Side-chain preferences of a minibinder against sporulation protein YqfC

A phenylalanine on a β-strand is the most distinctive residue of the site examined on YqfC, a sporulation protein from Bacillales. The site comprises strands and adjoining loops, where nonpolar side chains lie among polar groups.

The target sequence was: MRTSLSRRLRQAVANLMEIPKDAILDLPRITIIGGLQLYVENHKGIVEFTDHRLRLALNQGEMIILGKHLVVKSIFSKEILIEGEIDGIQYVH

The starting design, an 89-residue minibinder, was: SPSFKESAPELNRAIFSIIAKIFIVLQKTGAEELIAKFDHYLKESGGDFYDEELLEELEKLHELASDEDPDPEEVLKQIEKVGKVIKSQ

In silico complex, binder last:
């Protein structure tokens, strides 16, 4: 349900901006849930994970999540859900 | 002393931590087919990873994949064994 509506909205924006629909749907997405959980979709790989840092490869550059007591709650090849104190999110080119 | 079953959240944390390490190692080797196979089995589970047997087989997989010169056939066989354990849960 949430995915269907969100997908239609992203497709409509892509059409207006003349962006290929596949490119928008494949963009990395970060969701912060309750300030203690962070969910990343469509990353290109896990570079590093410790209790204070998660580094993810992207199509261009890396995403670095800084925190404390970070633990993995769910994980697949292109998705990861972590829990802990989230201190910052950085894009590194 | 509490048993490991009474510490299920700690077992789940260890399982997810070792899965992350496995993805890190497989990505560094460029083993996209092995990554896809491993990912496939994880997605089939859809559930909790409480099983100590699963943790043991994941640790073996991590060790094989982390070798200085990994044997892709041995890694694949261990991924399939992990898949069987997941399926039996």
């Amino acid at each position: 349900m949430r995915t269907s509506l969100s997908r239609r909205l992203r497709q409509a924006v892509a059409n207006l901006m003349e962006i290929p629909k596949d490119a928008i749907l494949d963009l990395p997405r970060i969701t912060i849930i309750g300030g203690l959980q962070l969910y990343v979709e469509n990353h290109k790989g896990i570079v590093e994970f410790t209790d204070h840092r998660l580094r993810l490869a992207l199509n261009q550059g890396e995403m670095i999540i800084l925190g404390k007591h970070l633990v993995v709650k769910s994980i697949f090849s292109k998705e990861i859900l972590i829990e802990g104190e989230i201190d910052g999110i950085q894009y590194v080119h | 002393s509490p048993s490991f079953k009474e510490s299920a959240p700690e077992l789940n944390r260890a399982i997810f931590s070792i899965i992350a390490k496995i993805f890190i190692v497989l990505q560094k080797t460029g083993a996209e087919e092995l990554i896809a196979k491993f990912d496939h089995y994880l997605k089939e589970s859809g559930g909790d990873f409480y099983d100590e047997e699963l943790l043991e087989e994941l640790e073996k997989l991590h060790e094989l994949a982390s070798d200085e010169d990994p044997d892709p056939e041995e890694v694949l066989k261990q991924i399939e064994k992990v898949g069987k354990v997941i399926k039996s849960q």

The binder's first helix lay against target residues Gly45 to Glu48 and Val71 to Ser77, while its second met the phenylalanine, Phe76, and the neighboring Ser77. Each round made one substitution in the running best, initially the starting design. All structures and outcomes were computed predictions, and none was confirmed by experiment.

1. Alanine was put in place of binder Lys43, which rested against target Phe76 from the second helix. Predicted affinity moved downward. Ala43 only grazed the ring, suggesting that the long lysine side chain had provided useful cover.

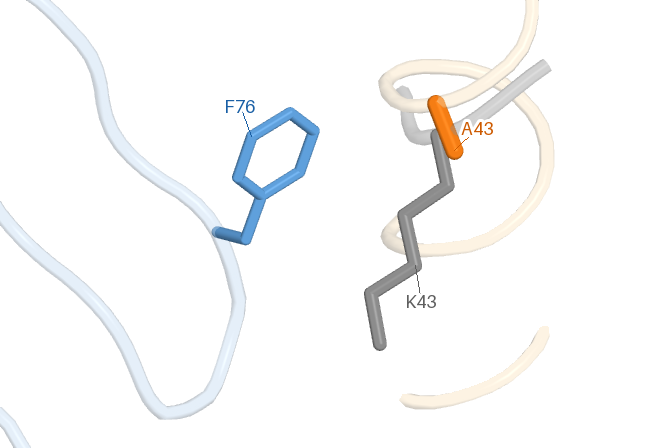
Alanine in place of Lys43 beside target Phe76, with the old side chain gray, the new one orange and the target residue blue. In every panel, a dashed line is a polar contact in that particular model; only those that persist from model to model count as bonds in the text.

2. Isoleucine was tried in place of binder Ala20, a first-helix residue in faint contact with target Val72 and Ile75. The result was a large loss in modelled binding relative to the running best. Ile20 reached target Ile46, Phe49 and Ile75, but binder Ile24 lost target Glu48. The added bulk may have disturbed the seating of the helix.

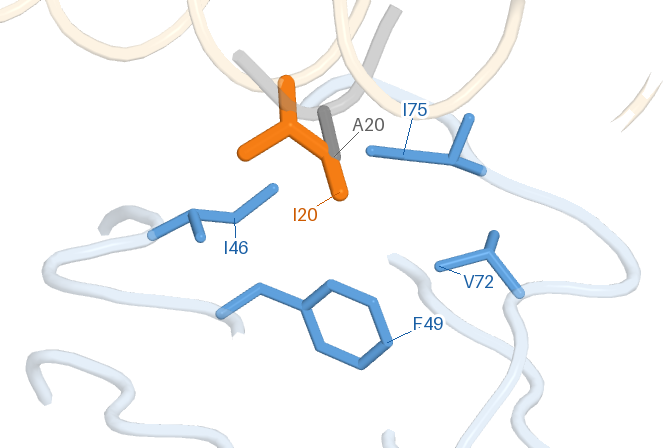
Isoleucine in place of Ala20, among target Ile46, Phe49, Val72 and Ile75.

3. Leucine went in place of binder Asp39, which lay against target Ser77 and hydrogen-bonded to its backbone and side chain. Next to the running best, the variant was predicted to bind far worse. It could not be placed reliably on the target, plausibly because a hydrocarbon side chain cannot make those bonds.

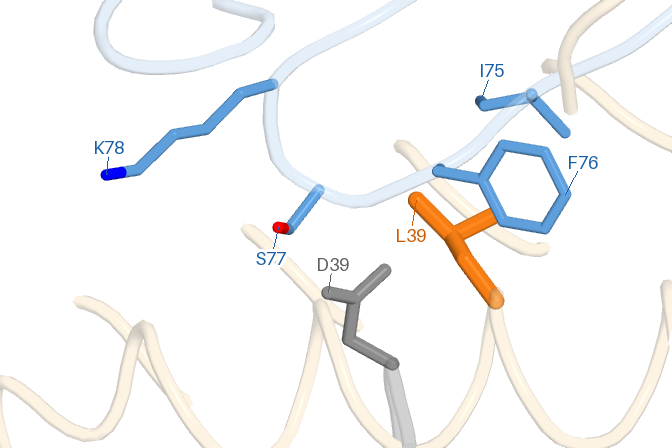
Leucine in place of Asp39, overlaid on the earlier design's pose near target Phe76, Ser77 and Lys78.

4. Threonine was put in place of binder Ile24, which covered target Ile46, Val47 and Glu48. All told, the variant was expected to bind much more weakly. Its position on the target was uncertain; a smaller side chain bearing a hydroxyl probably suited this largely nonpolar patch poorly.

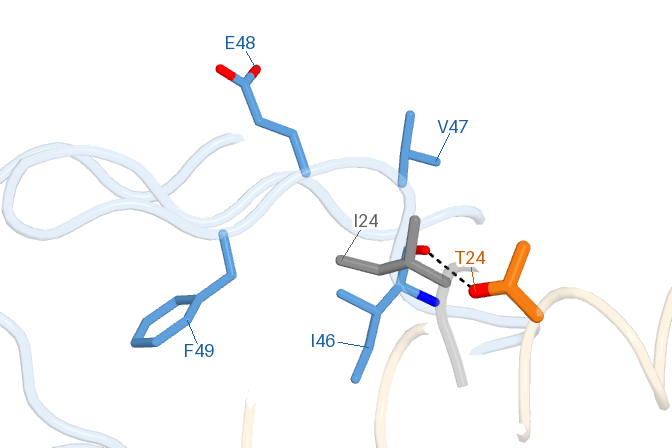
Threonine in place of Ile24, with target Ile46, Val47, Glu48 and Phe49.

5. Valine was then tried in place of binder Ile24, over the same target residues. Its computed effect on binding was unfavorable. Val24 kept target Ile46 and Val47 but lost Glu48, while binder Phe23 gained contact with Ile46. Valine preserved the nonpolar character, but its shorter reach apparently carried a cost in this design.

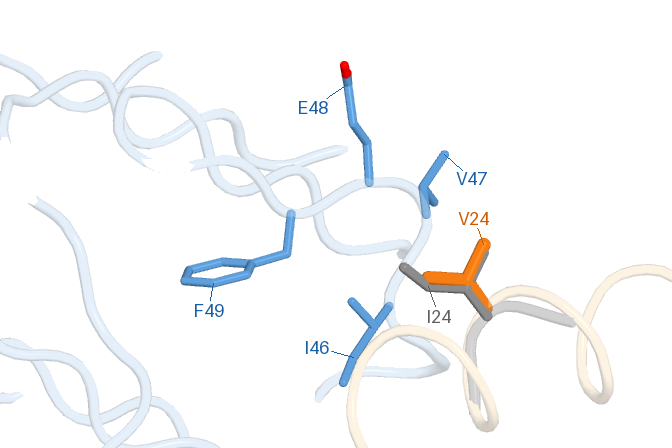
Valine in place of Ile24, facing target Ile46 through Phe49.

6. Aspartate went in place of binder Phe16, whose ring spanned target Val72, Lys73, Ser74 and Ile75. According to the model, the substitution probably lowered affinity sharply. Asp16 retained only Val72, and a charge in a partly buried position likely paid a penalty for shedding water.

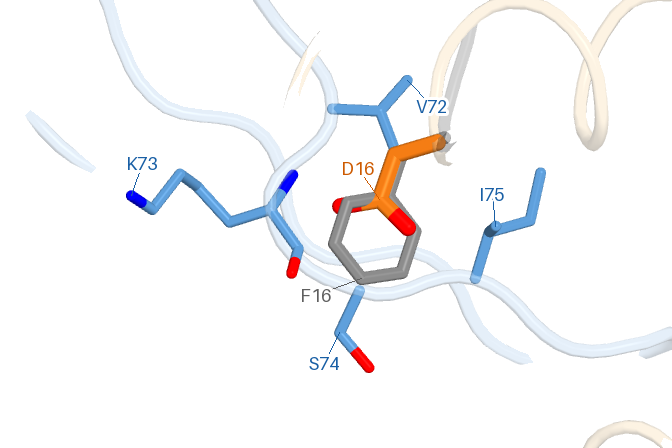
Aspartate in place of Phe16, along target Val72 through Ile75.

7. Phenylalanine was put in place of binder Leu42, which leaned on target Phe76. Predicted affinity fell steeply. No dependable arrangement of the complex emerged. Although aromatic rings often pair well, the space here may not have accommodated a larger, more rigid side chain.

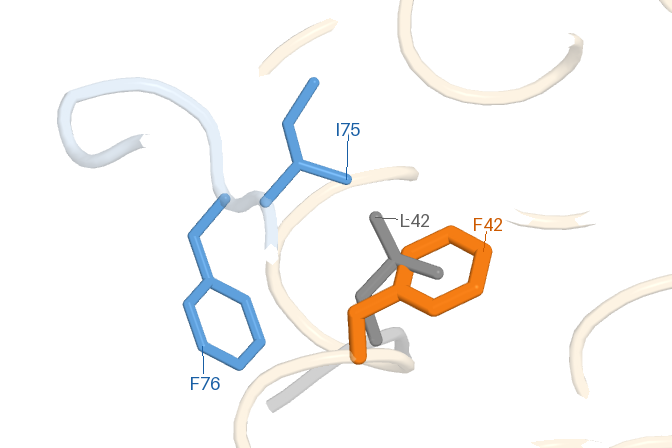
Phenylalanine in place of Leu42, overlaid on the earlier design's pose beside target Ile75 and Phe76.

8. Valine was tried in place of binder Ile19, which sat against target Ile75. Modelled binding showed a loss relative to the running best. Val19 still met Ile75, so the contacts alone did not explain the result; the smaller side chain may have fitted less snugly.

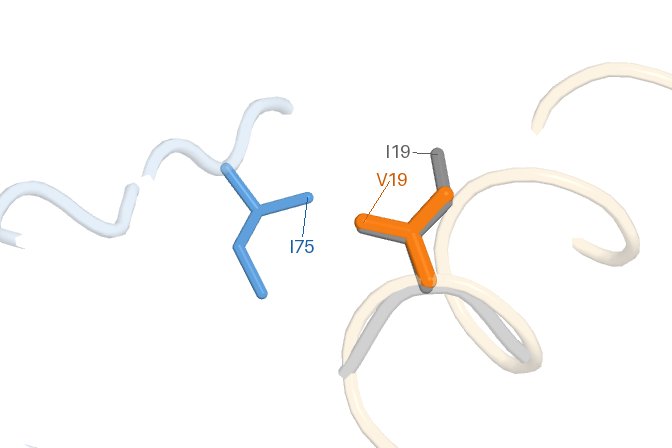
Valine in place of Ile19, next to target Ile75.

9. Isoleucine went in place of binder Gln27, which lay over target Gly45 and hydrogen-bonded to the backbone of Ile46. Compared with the running best, the variant was predicted to bind far worse. Its binding geometry was unresolved. Isoleucine has no polar side-chain group and probably left the backbone of this target loop without a partner.

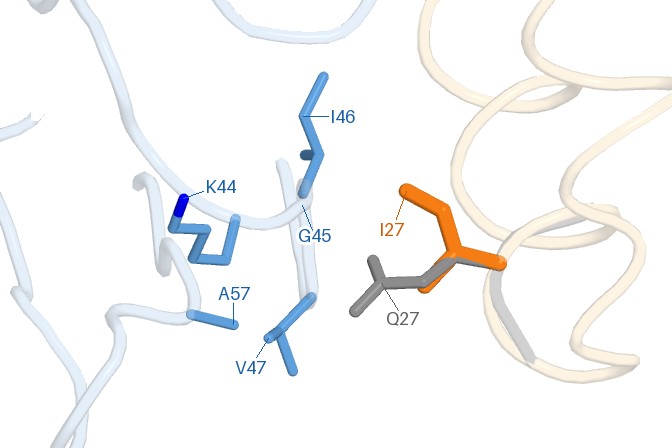
Isoleucine in place of Gln27, overlaid on the earlier design's pose near target Lys44 through Val47 and Ala57.

10. Leucine was next put in place of binder Gln27, the partner of target Gly45 and Ile46. Overall, the variant was expected to bind much more weakly. It too lacked a reliable placement. The similar result for differently branched side chains pointed to lost polarity more than to shape.

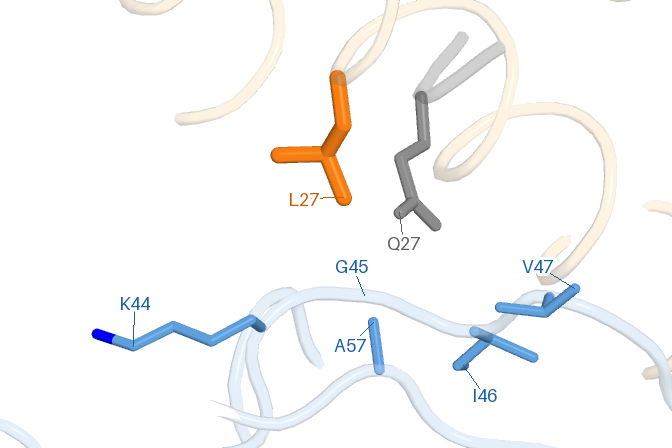
Leucine in place of Gln27, with target Lys44 through Val47 and Ala57.

11. Leucine was tried in place of binder Phe16, which stretched across target Val72 to Ile75. The computed effect on binding was favorable, and the variant became the running best. Leu16 touched Val72 and Lys73 but no longer Ser74 or Ile75. Contact extent thus did not explain the gain; a compact nonpolar side chain may have let the helix settle more comfortably.

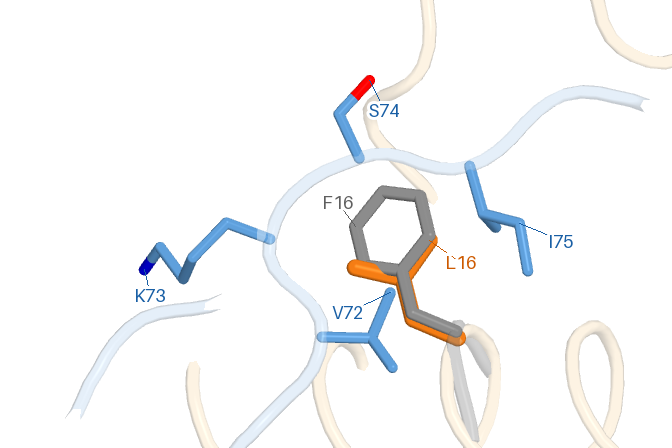
Leucine in place of Phe16, along target Val72 through Ile75.

12. With Leu16 carried forward, glutamine went in place of binder Asp39, the hydrogen-bonding partner of target Ser77. By the model's estimate, the substitution greatly lowered affinity. The complex could not be predicted with confidence. Since glutamine can also form hydrogen bonds, aspartate's short reach or negative charge probably mattered beyond polarity alone.

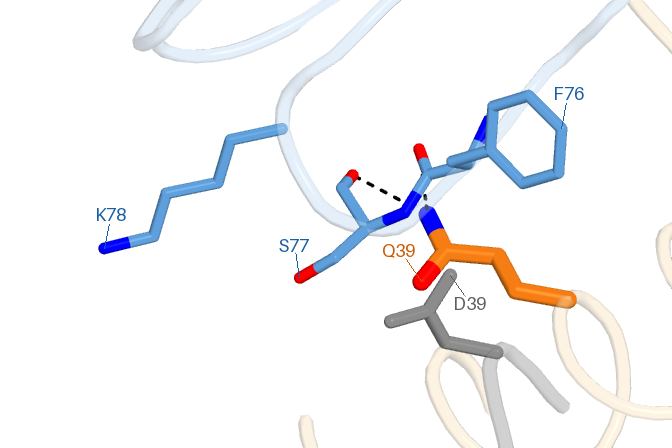
Glutamine in place of Asp39, near target Phe76, Ser77 and Lys78.

13. Glutamate was put in place of binder Lys43, which flanked target Phe76. Under this substitution, predicted affinity declined. Glu43 still lay against the ring, so contact alone did not account for the loss. Taken with the alanine result, this suggested a preference for lysine's long hydrocarbon stem, its positive charge, or both.

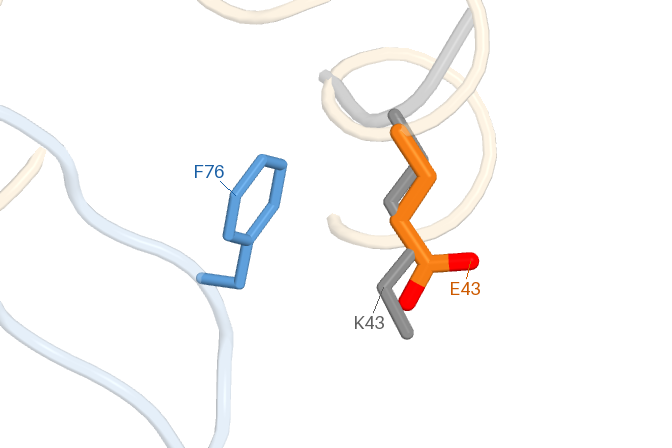
Glutamate in place of Lys43, beside target Phe76.

14. Phenylalanine in place of binder Leu42, a neighbor of target Phe76, was tried again, now alongside Leu16. The result was a large loss in computed binding relative to the running best. This time Phe42 was modelled against Phe76, which suggested that ring-to-ring contact was possible but a poor replacement for the fit of leucine.

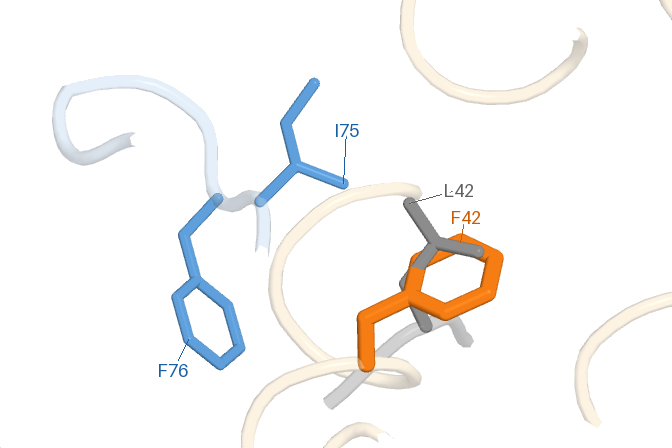
Phenylalanine in place of Leu42, with target Ile75 and Phe76.

15. Histidine went in place of binder Gln27, which touched target Gly45 and hydrogen-bonded to the Ile46 backbone. Next to the running best, the variant was predicted to bind better, and it was carried forward. His27 stayed over Gly45 but bonded instead to the backbone of target Lys44. Its flat, polar ring may have fitted closely against the glycine while still offering the loop a hydrogen-bonding partner.

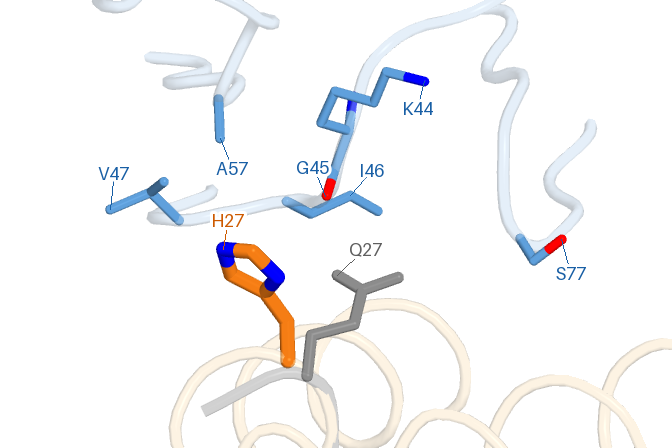
Histidine in place of Gln27, with target Lys44 through Val47, Ala57 and Ser77.

16. In the design bearing Leu16 and His27, asparagine was put in place of binder Arg13, which rested on target Val71. On balance, the variant was expected to bind about as strongly, and Arg13 was retained. Asn13 merely brushed target Val72 and Lys73, implying that the Val71 contact contributed little.

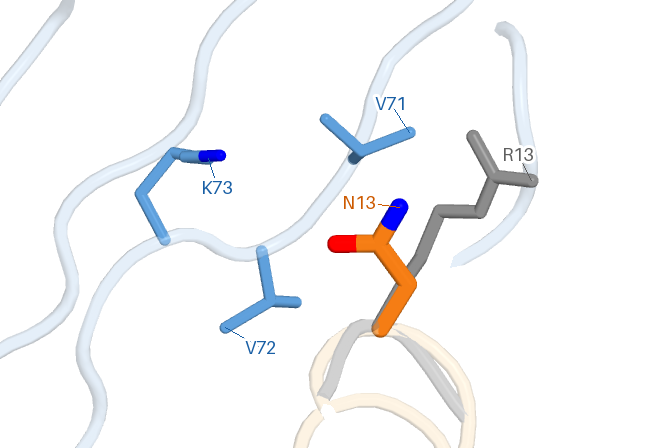
Asparagine in place of Arg13, near target Val71, Val72 and Lys73.

17. Tyrosine was tried in place of binder Ala20, which scarcely reached target Val72 and Ile75. Its predicted effect on binding was strongly unfavorable. No trustworthy bound arrangement was found. As with isoleucine, the likely cause was too much bulk where the helix passed close to the target.

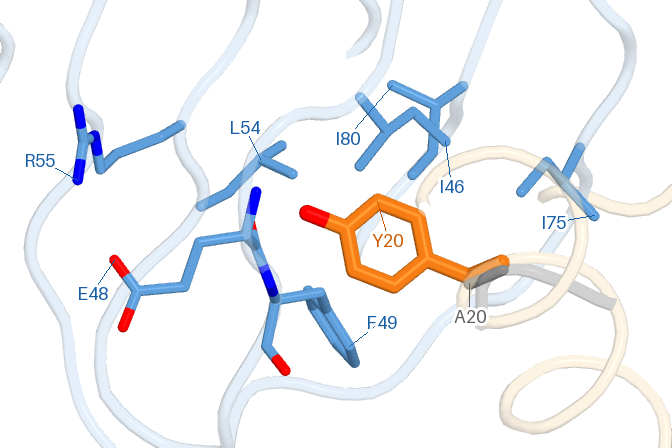
Tyrosine in place of Ala20, overlaid on the earlier design's pose among target residues including Ile46, Phe49 and Ile75.

18. Valine in place of binder Ile24, which still covered target Ile46, Val47 and Glu48, was revisited with Leu16 and His27 present. Per the model, it probably left affinity about unchanged, and Ile24 stayed. Val24 kept the same partners, while binder Ala20, Phe23 and His27 gained contact with target Phe49, Ile46 and Val47, respectively. His27 lost its hydrogen bond to target Lys44. The added packing may have offset both that loss and the shorter side chain.

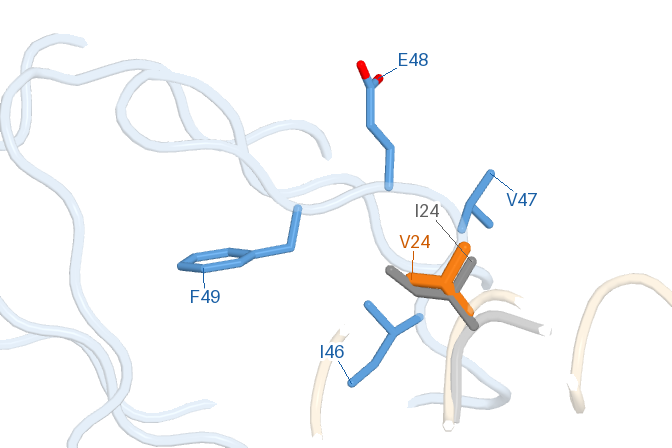
Valine in place of Ile24, opposite target Ile46 through Phe49.

The best design overall came from round 15 and carried leucine in place of Phe16 and histidine in place of Gln27. It was predicted to bind better than the starting design, and its interface was modelled with confidence.

Its sequence was: SPSFKESAPELNRAILSIIAKIFIVLHKTGAEELIAKFDHYLKESGGDFYDEELLEELEKLHELASDEDPDPEEVLKQIEKVGKVIKSQ

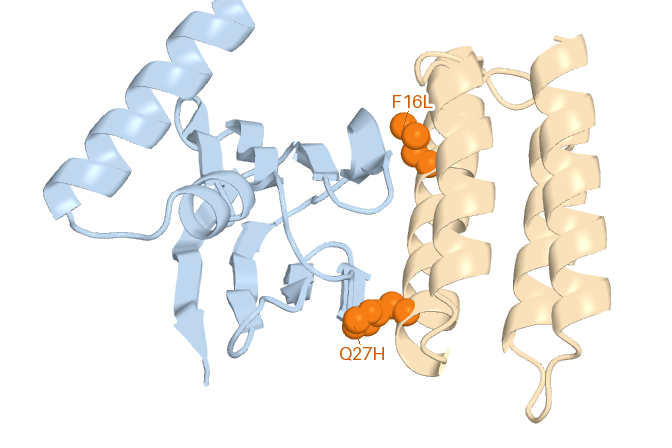
The whole final complex, with the target pale blue, the binder pale orange and the substituted side chains, Leu16 and His27, as orange spheres.

Against YqfC, the predictions favored closely fitted nonpolar side chains along the target's strands. On the binder's first helix, these were leucine at position 16 against target Val72 and Lys73, isoleucine at 19 against Ile75, and isoleucine at 24 against Ile46 to Glu48. Valine matched isoleucine at 24 only once Leu16 and His27 were present. Binder position 20 fared best as a small alanine. On the second helix, Leu42 and Lys43 were the preferred partners for target Phe76. Binder Phe23 also covered target Ile75 to Ser77, but its importance went untested, and binder position 13 tolerated asparagine.

At the target's loops, the predictions favored side chains capable of hydrogen bonding: aspartate at binder position 39 for target Ser77, and histidine, ahead of glutamine, at binder position 27 for the backbone around target Gly45. They weighed most heavily against bulk at binder position 20, phenylalanine at 42, aspartate at 16, threonine at 24, aliphatic residues at 27, and leucine or glutamine at 39. Less severely, they disfavored shortening Ile19 and either trimming Lys43 or reversing its charge.